Fitting a minibinder to an IclR-type helix-turn-helix protein

Let us begin with an aspartate near the end of a helix, which offers a partner both a negative charge and a backbone oxygen. Beside it lies a patch of leucine and isoleucine, edged with serines and alanines. This is the site on our target, an HTH iclR-type domain-containing protein from Alphaproteobacteria.

Here is the target: MTDLLKTDPEHQKNNNHIPDWQNHVLAILASLAASRQTITYADLADLAALPSPHRIHKLADYLEQLIAEDITASRPVRAAVVISKRDHGLPADGFFDCCSGHGLIPDAGESRQALHARLLTAIYQLSSSD

And here is the starting binder, 79 residues long: SETLEEFLERIKGNPEAYLKLLRIRAMKRRARESGSFDREAREPIRQFAEGVAELLRARGEDEAAREFLRIFRREMRAA

The two are predicted to dock like this:
Amino acid sequence: MTDLLKTDPEHQKNNNHIPDWQNHVLAILASLAASRQTITYADLADLAALPSPHRIHKLADYLEQLIAEDITASRPVRAAVVISKRDHGLPADGFFDCCSGHGLIPDAGESRQALHARLLTAIYQLSSSD
Amino acid sequence: SETLEEFLERIKGNPEAYLKLLRIRAMKRRARESGSFDREAREPIRQFAEGVAELLRARGEDEAAREFLRIFRREMRAA
């Protein structure tokens, strides 16, 4: 009795942990890097068809996961192409805070703007280099 | 007769065309949700579609450009 109820329903119904919008975000970030473009958080949420509610919060959480993955693997930061309209084309403060938390901080005398430009150059070169 | 979703998969190797097509989808979704699709959104969507075809032609993919415009016109009529 107990064994049948514990194994079948949970294993079959709960395999939907990878949202389609996250896969769309990954593809969109790759396409932006390959075309040397940036995107705002709002536009990215729209393009990825990110579901309501709390769209920007959900997006930011996922982007922070990607930042951690990329820095840990010593890869260029995919999320660098996502910018805030309010911050004159820079990522939001949360991007820089997340990078700092994983050991990616500005060099001595380097502004956040210069750090961001360096990160963009790295992801753009990786996507188009042969 | 290829669907729009099948075409999207085929053009992922053209990032600018892919991104423009996703913007068309987002614009259609937004217009549908606001109830303004037929009056407000049609010309920008048409301009984006012509941009996709132009990008494909610029890369020598003339047949893909023609097929895209055929699919797009069908989808616009169905909307």

All the structures and effects we discuss come from a prediction model, and real binding may differ.

The binder presents its second helix. Its Pro15 rests on target Ser31, Ala34 and Ser35, Tyr18 on Ala27 and Ser31, and Leu19 on Ser31 and Leu32. Further along, binder Leu22 meets target Ile28 and Leu47, Arg23 lies against Leu47, and Ala26 touches Asp46. Binder Arg29 hydrogen-bonds to the Asp46 backbone and touches target Ala49. Every substitution is made in the binder and compared with the parent, our best design so far.

In the first trial, introducing p.Leu19Tyr sharply decreases predicted affinity. Leucine sits against target Ser31 and Leu32, whereas with tyrosine the model cannot settle on a binding arrangement. A long, rigid ring with a polar tip probably does not fit that space.

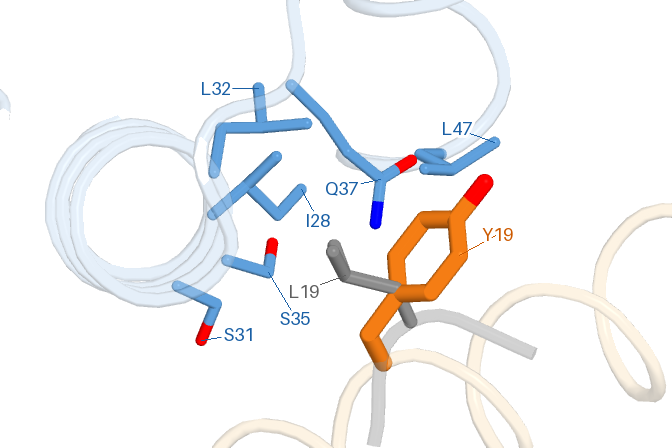
Here p.Leu19Tyr is laid onto the parent's pose near target Ser31 and Leu32, with the old side chain gray, the new one orange and target residues blue. These views use one predicted model apiece and draw its polar contacts as dashes; only those that persist from model to model count as bonds in the text.

Scoring p.Pro15Thr places it below the parent in predicted binding. Proline nestles against target Ser31, Ala34 and Ser35, and the threonine variant has no reliable placement. Proline's compact ring may both suit this surface and steady the start of the helix.

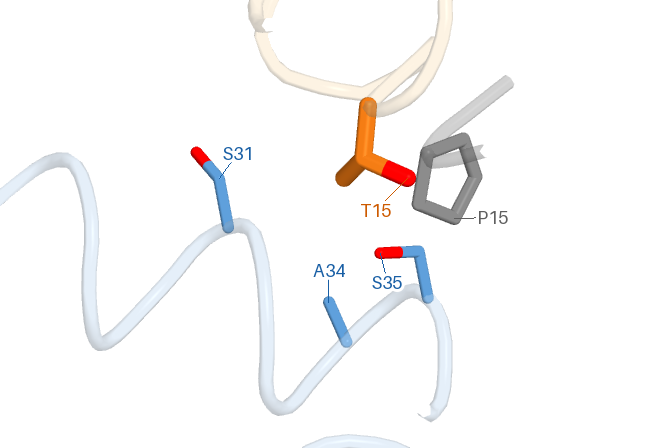
This is p.Pro15Thr with target Ser31, Ala34 and Ser35.

Consider p.Leu8Ala, which improves modelled binding. Neither side chain, in the first helix, keeps contact with the target, so the contacts offer no explanation. The effect may lie in how the binder's own helices pack. This design becomes the parent.

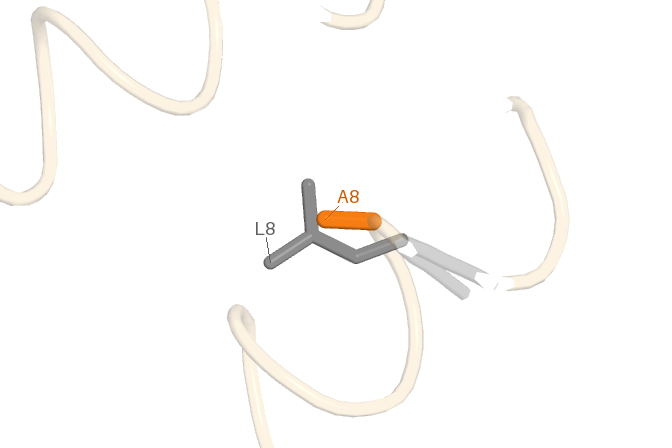
This is p.Leu8Ala, with no target residue near enough to draw.

Following p.Leu19Ile, the complex shows greatly impaired predicted binding. In this parent Leu19 touches target Ile28, Ser31 and Leu32, and isoleucine touches the same residues. Perhaps branching next to the backbone, which suits helices less well, spoils the finer fit.

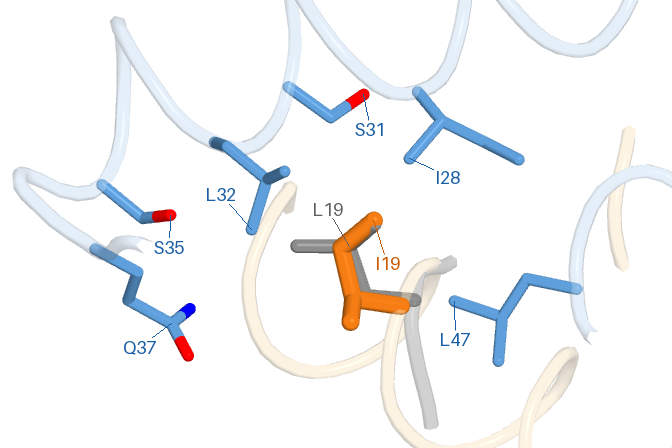
We see p.Leu19Ile among target Ile28, Ser31 and Leu32.

Introducing p.Pro15Leu greatly lowers the expected affinity. Proline's contacts with target Ser31 and Ala34 give way to an uncertain placement of the binder. Leucine is nonpolar too, but it projects further and lacks the ring's hold on the backbone, and either difference could matter.

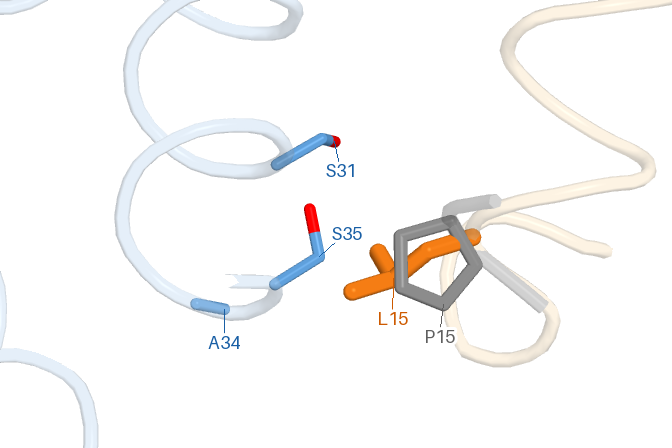
We see p.Pro15Leu beside target Ser31, Ala34 and Ser35.

Scoring p.Leu19Trp together with p.Arg29Tyr puts predicted binding far below the parent's. Leu19 lies on target Ile28, Ser31 and Leu32, while Arg29 bonds to the Asp46 backbone and touches Ala49. With both replaced, no dependable arrangement emerges. Tryptophan may crowd the patch and tyrosine may miss the hydrogen bond, but we cannot divide the blame.

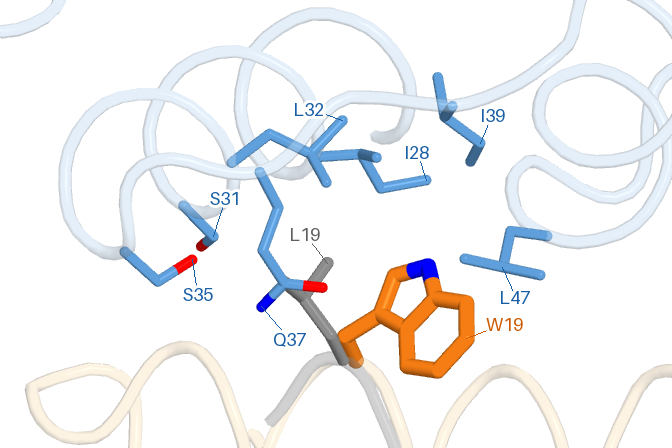
Here p.Leu19Trp is laid onto the parent's pose near target Ile28, Ser31 and Leu32.

Consider p.Leu22Phe with p.Arg23Phe, a pair that severely worsens modelled binding. In the parent, Leu22 contacts target Ile28 and Arg23 contacts Leu47. The variant cannot be placed with confidence. Two stiff rings may follow this surface less well than the aliphatic chains they replace, though either alone could be responsible.

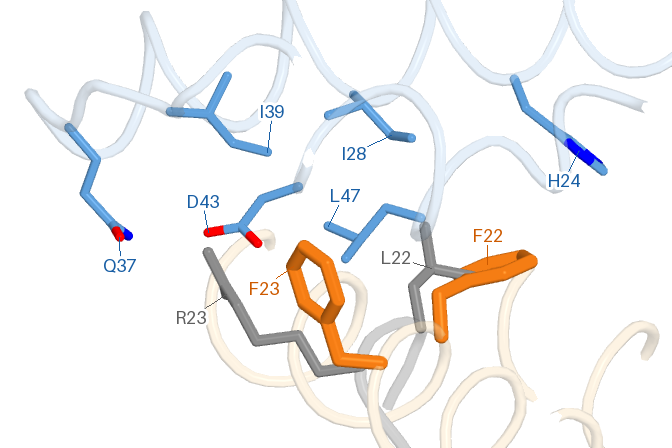
Here p.Leu22Phe and p.Arg23Phe are laid onto the parent's pose near target Ile28, Asp43 and Leu47.

Following p.Pro15Ile, computed binding is heavily impaired. Once more, proline's seat on target Ser31 and Ala34 is exchanged for an uncertain arrangement. Polar and nonpolar replacements have now both lost ground, which suggests that the ring itself matters.

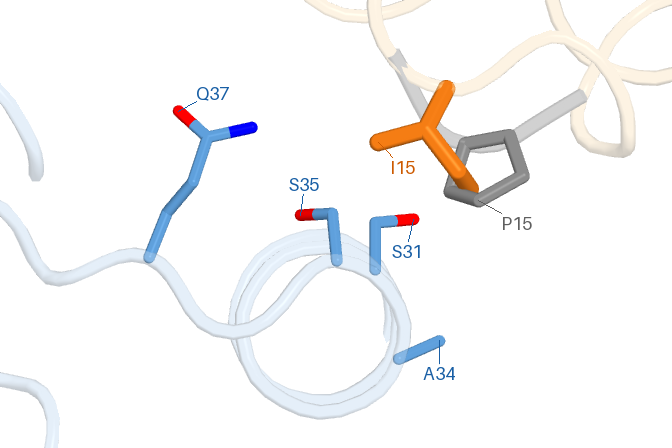
This view shows p.Pro15Ile with target Ser31, Ala34 and Ser35.

Introducing p.Ala26Trp causes a large drop in predicted affinity. Alanine's methyl group lies directly against target Asp46, and with tryptophan the model finds no convincing placement. The helices probably approach too closely here to admit so large a ring.

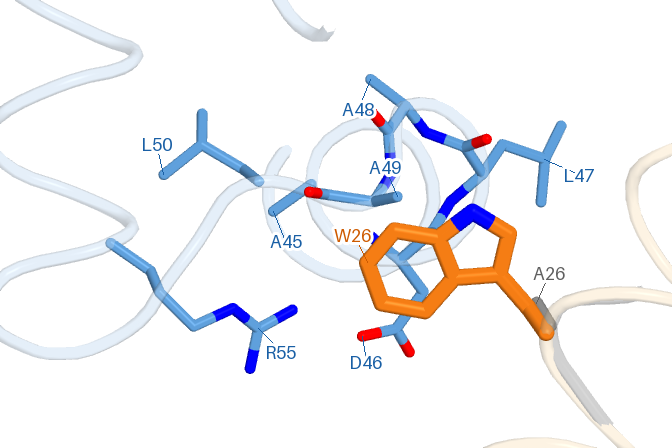
Here p.Ala26Trp is laid onto the parent's pose near target Asp46, Leu47 and Arg55.

Scoring p.Glu5Leu places it above the parent in predicted binding. Glutamate, in the first helix, only grazes target His24, while leucine settles against it. Binder Pro15 also regains contact with target Ser35. A nonpolar side chain can cover a histidine ring without the cost of stripping water from a charge, which plausibly explains the gain. We carry this substitution forward.

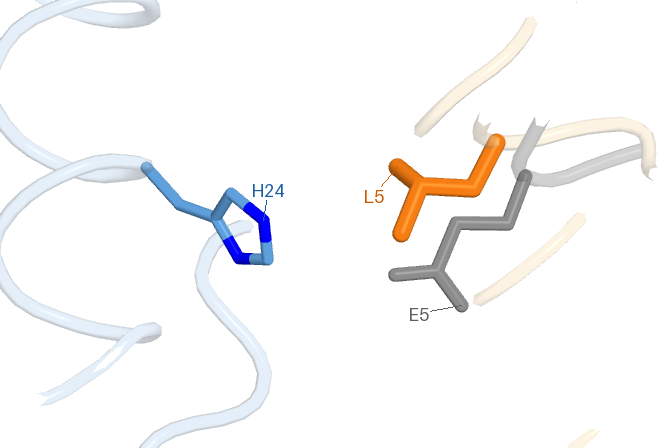
This view shows p.Glu5Leu and target His24.

Consider p.Leu19Ile on this new parent, where it strongly worsens predicted binding. Both isomers touch target Ile28, Ser31 and Leu32, and binder Leu22 even picks up target Leu47. The contacts therefore do not account for the loss, and side-chain shape remains our likeliest explanation.

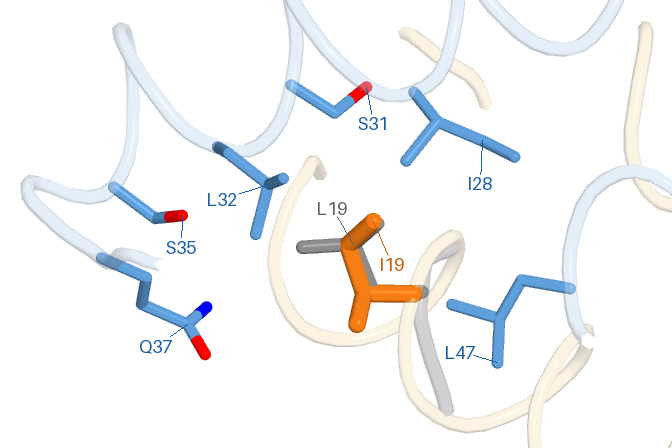
This is p.Leu19Ile in the Leu5 parent, with target Ile28, Ser31 and Leu32.

Following p.Leu22Ile and p.Arg23Phe together, modelled binding is much weaker. The parent's contacts, Leu22 with target Ile28 and Arg23 with Leu47, give way to an unresolved arrangement. Both pairs tried here share Phe23, which makes it a suspect, but both also remove Leu22, so neither change is isolated.

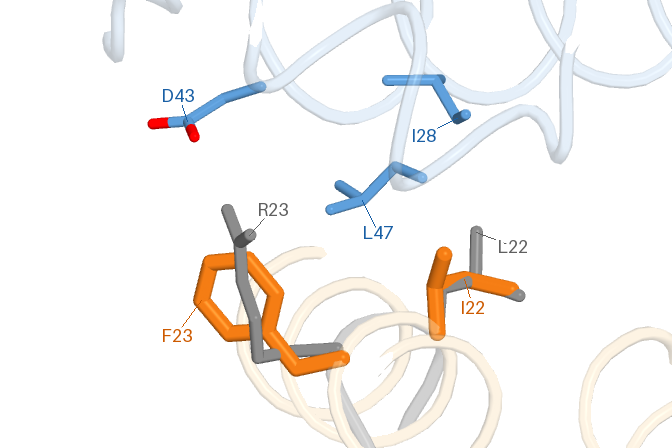
Here p.Leu22Ile and p.Arg23Phe are laid onto the parent's pose near target Ile28, Asp43 and Leu47.

Introducing p.Lys28Ile with p.Arg30Lys increases predicted affinity. Binder position 28 has no lasting target contact before or after. At position 30, arginine forms a salt bridge with target Asp46, and lysine preserves it. Elsewhere, binder Leu22 gains target Leu47, while Pro15 loses Ser35 and Arg29 loses Ala49. The helix may be settling a little differently, but the contacts give no clear cause, and we cannot credit either substitution alone. Both pass into the new parent.

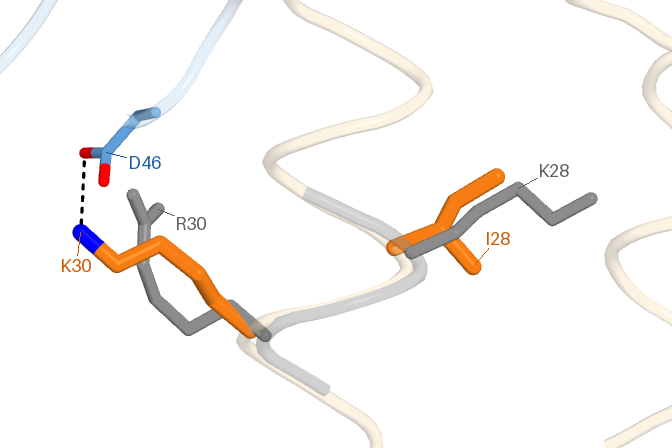
We see p.Lys28Ile and p.Arg30Lys with target Asp46.

Scoring p.Ala26His with p.Arg29Met leaves expected binding below the parent's. Histidine touches target Asp46, as alanine does, but binder Lys30 loses its salt bridge to that residue. Methionine makes no sustained contact. It removes Arg29's potential repulsion with target Arg55, but also its hydrogen bond to the Asp46 backbone. The lost polar contacts probably outweigh any relief.

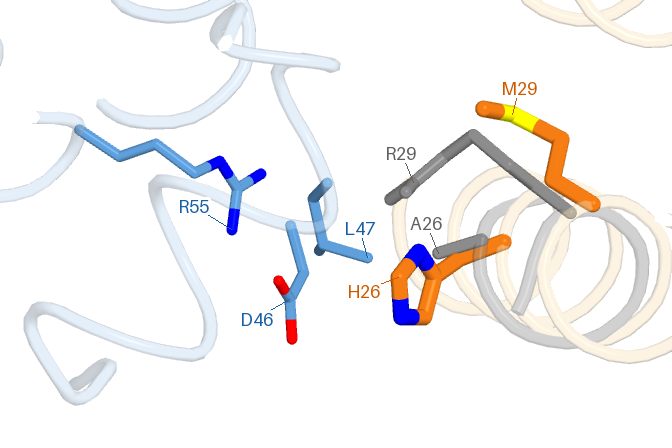
We see p.Ala26His and p.Arg29Met with target Asp46, Leu47 and Arg55.

Consider p.Pro15Gly, which greatly worsens computed binding. Where proline rests on target Ser31 and Ala34, glycine merely brushes Ser31. Excess bulk cannot be the trouble this time. Proline's particular shape and rigidity offer an explanation that fits all the replacements.

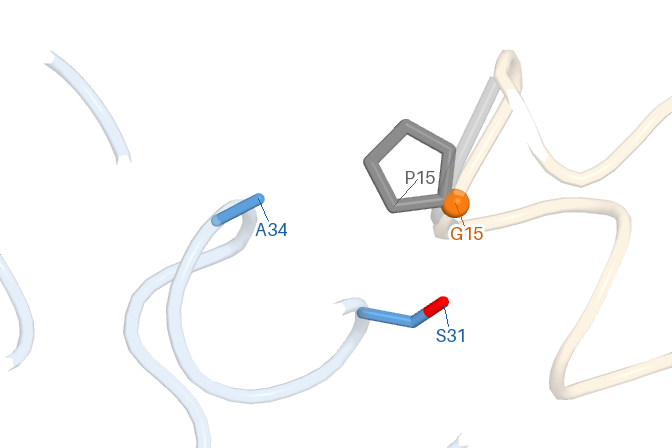
This is p.Pro15Gly beside target Ser31 and Ala34.

Following p.Leu19Ile in the current parent, predicted binding is impaired, though less severely than before. Contacts with target Ile28, Ser31 and Leu32 persist, while binder Pro15 recovers target Ser35 and Arg29 recovers Ala49. Touching more residues evidently need not mean a better fit.

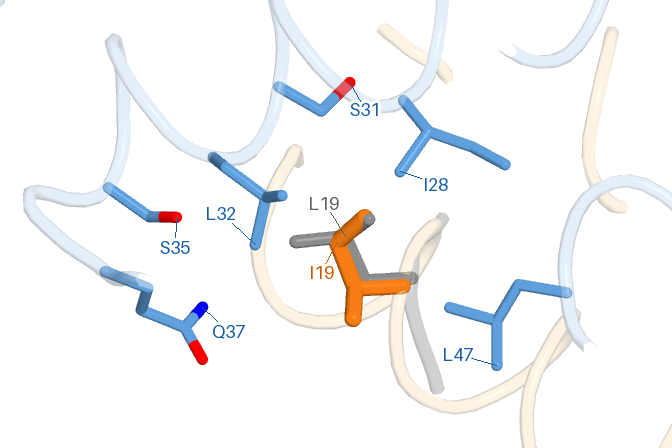
This is p.Leu19Ile in the parent carrying Ile28 and Lys30, with target Ile28, Ser31 and Leu32.

Introducing p.Ala26His alone decreases predicted affinity. Histidine keeps alanine's contact with target Asp46, and binder Pro15 gains Ser35, but the salt bridge from binder Lys30 disappears again. So histidine is enough to cause that loss with Arg29 still present. As with tryptophan, we can infer that a larger side chain crowds the approach to Asp46.

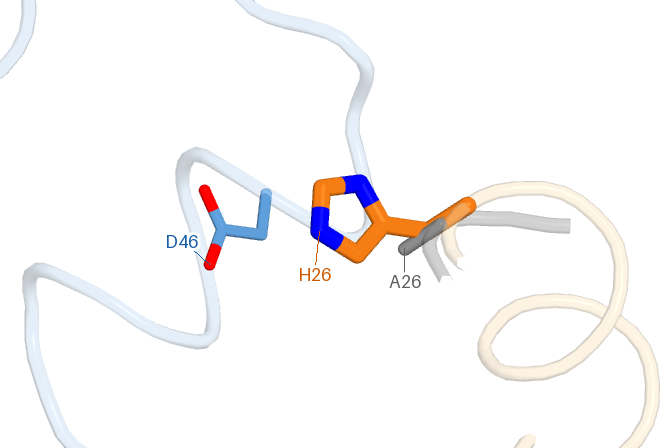
This view shows p.Ala26His against target Asp46.

The best design overall carries p.Glu5Leu, p.Leu8Ala, p.Lys28Ile and p.Arg30Lys. Its predicted binding is far better than the starting design's, and its interface is modelled with confidence.

Here is its sequence: SETLLEFAERIKGNPEAYLKLLRIRAMIRKARESGSFDREAREPIRQFAEGVAELLRARGEDEAAREFLRIFRREMRAA

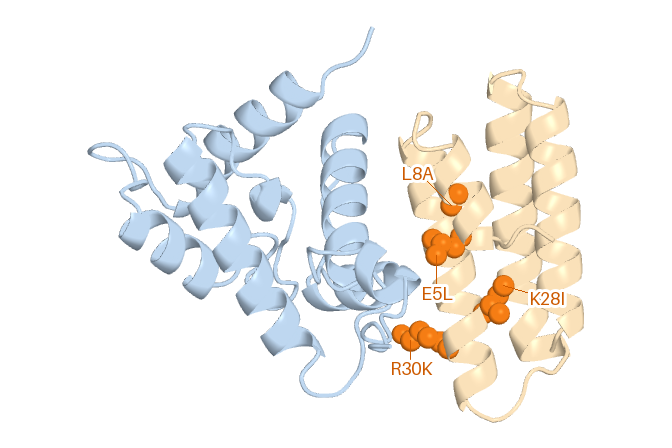
The final complex shows the target in pale blue, the binder in pale orange and the side chains that differ from the start as orange spheres.

So what does this target want? The predictions favor a helix with proline at binder position 15, against target Ser31 and Ala34, and leucine at 19, against Ile28, Ser31 and Leu32. Binder Tyr18 and Leu22 complete the packing across target Ala27, Ile28, Ser31 and Leu47, although Tyr18 is never varied and Leu22 never alone. Leucine at binder position 5 extends the interface to target His24. Away from the interface, alanine is favored at binder position 8, and isoleucine at 28 is supported only alongside Lys30.

At the acidic end, the predictions favor a small alanine at binder position 26, surrounded by long, positive side chains. Binder Arg23 lies on target Leu47 and forms a salt bridge with Asp43, Arg29 bonds to the Asp46 backbone despite nearby Arg55, and Lys30 pairs with the Asp46 side chain. They argue against replacing Pro15, against isoleucine or aromatic rings at 19, against bulk at 26, and, more tentatively, against giving up Leu22, Arg23 or Arg29.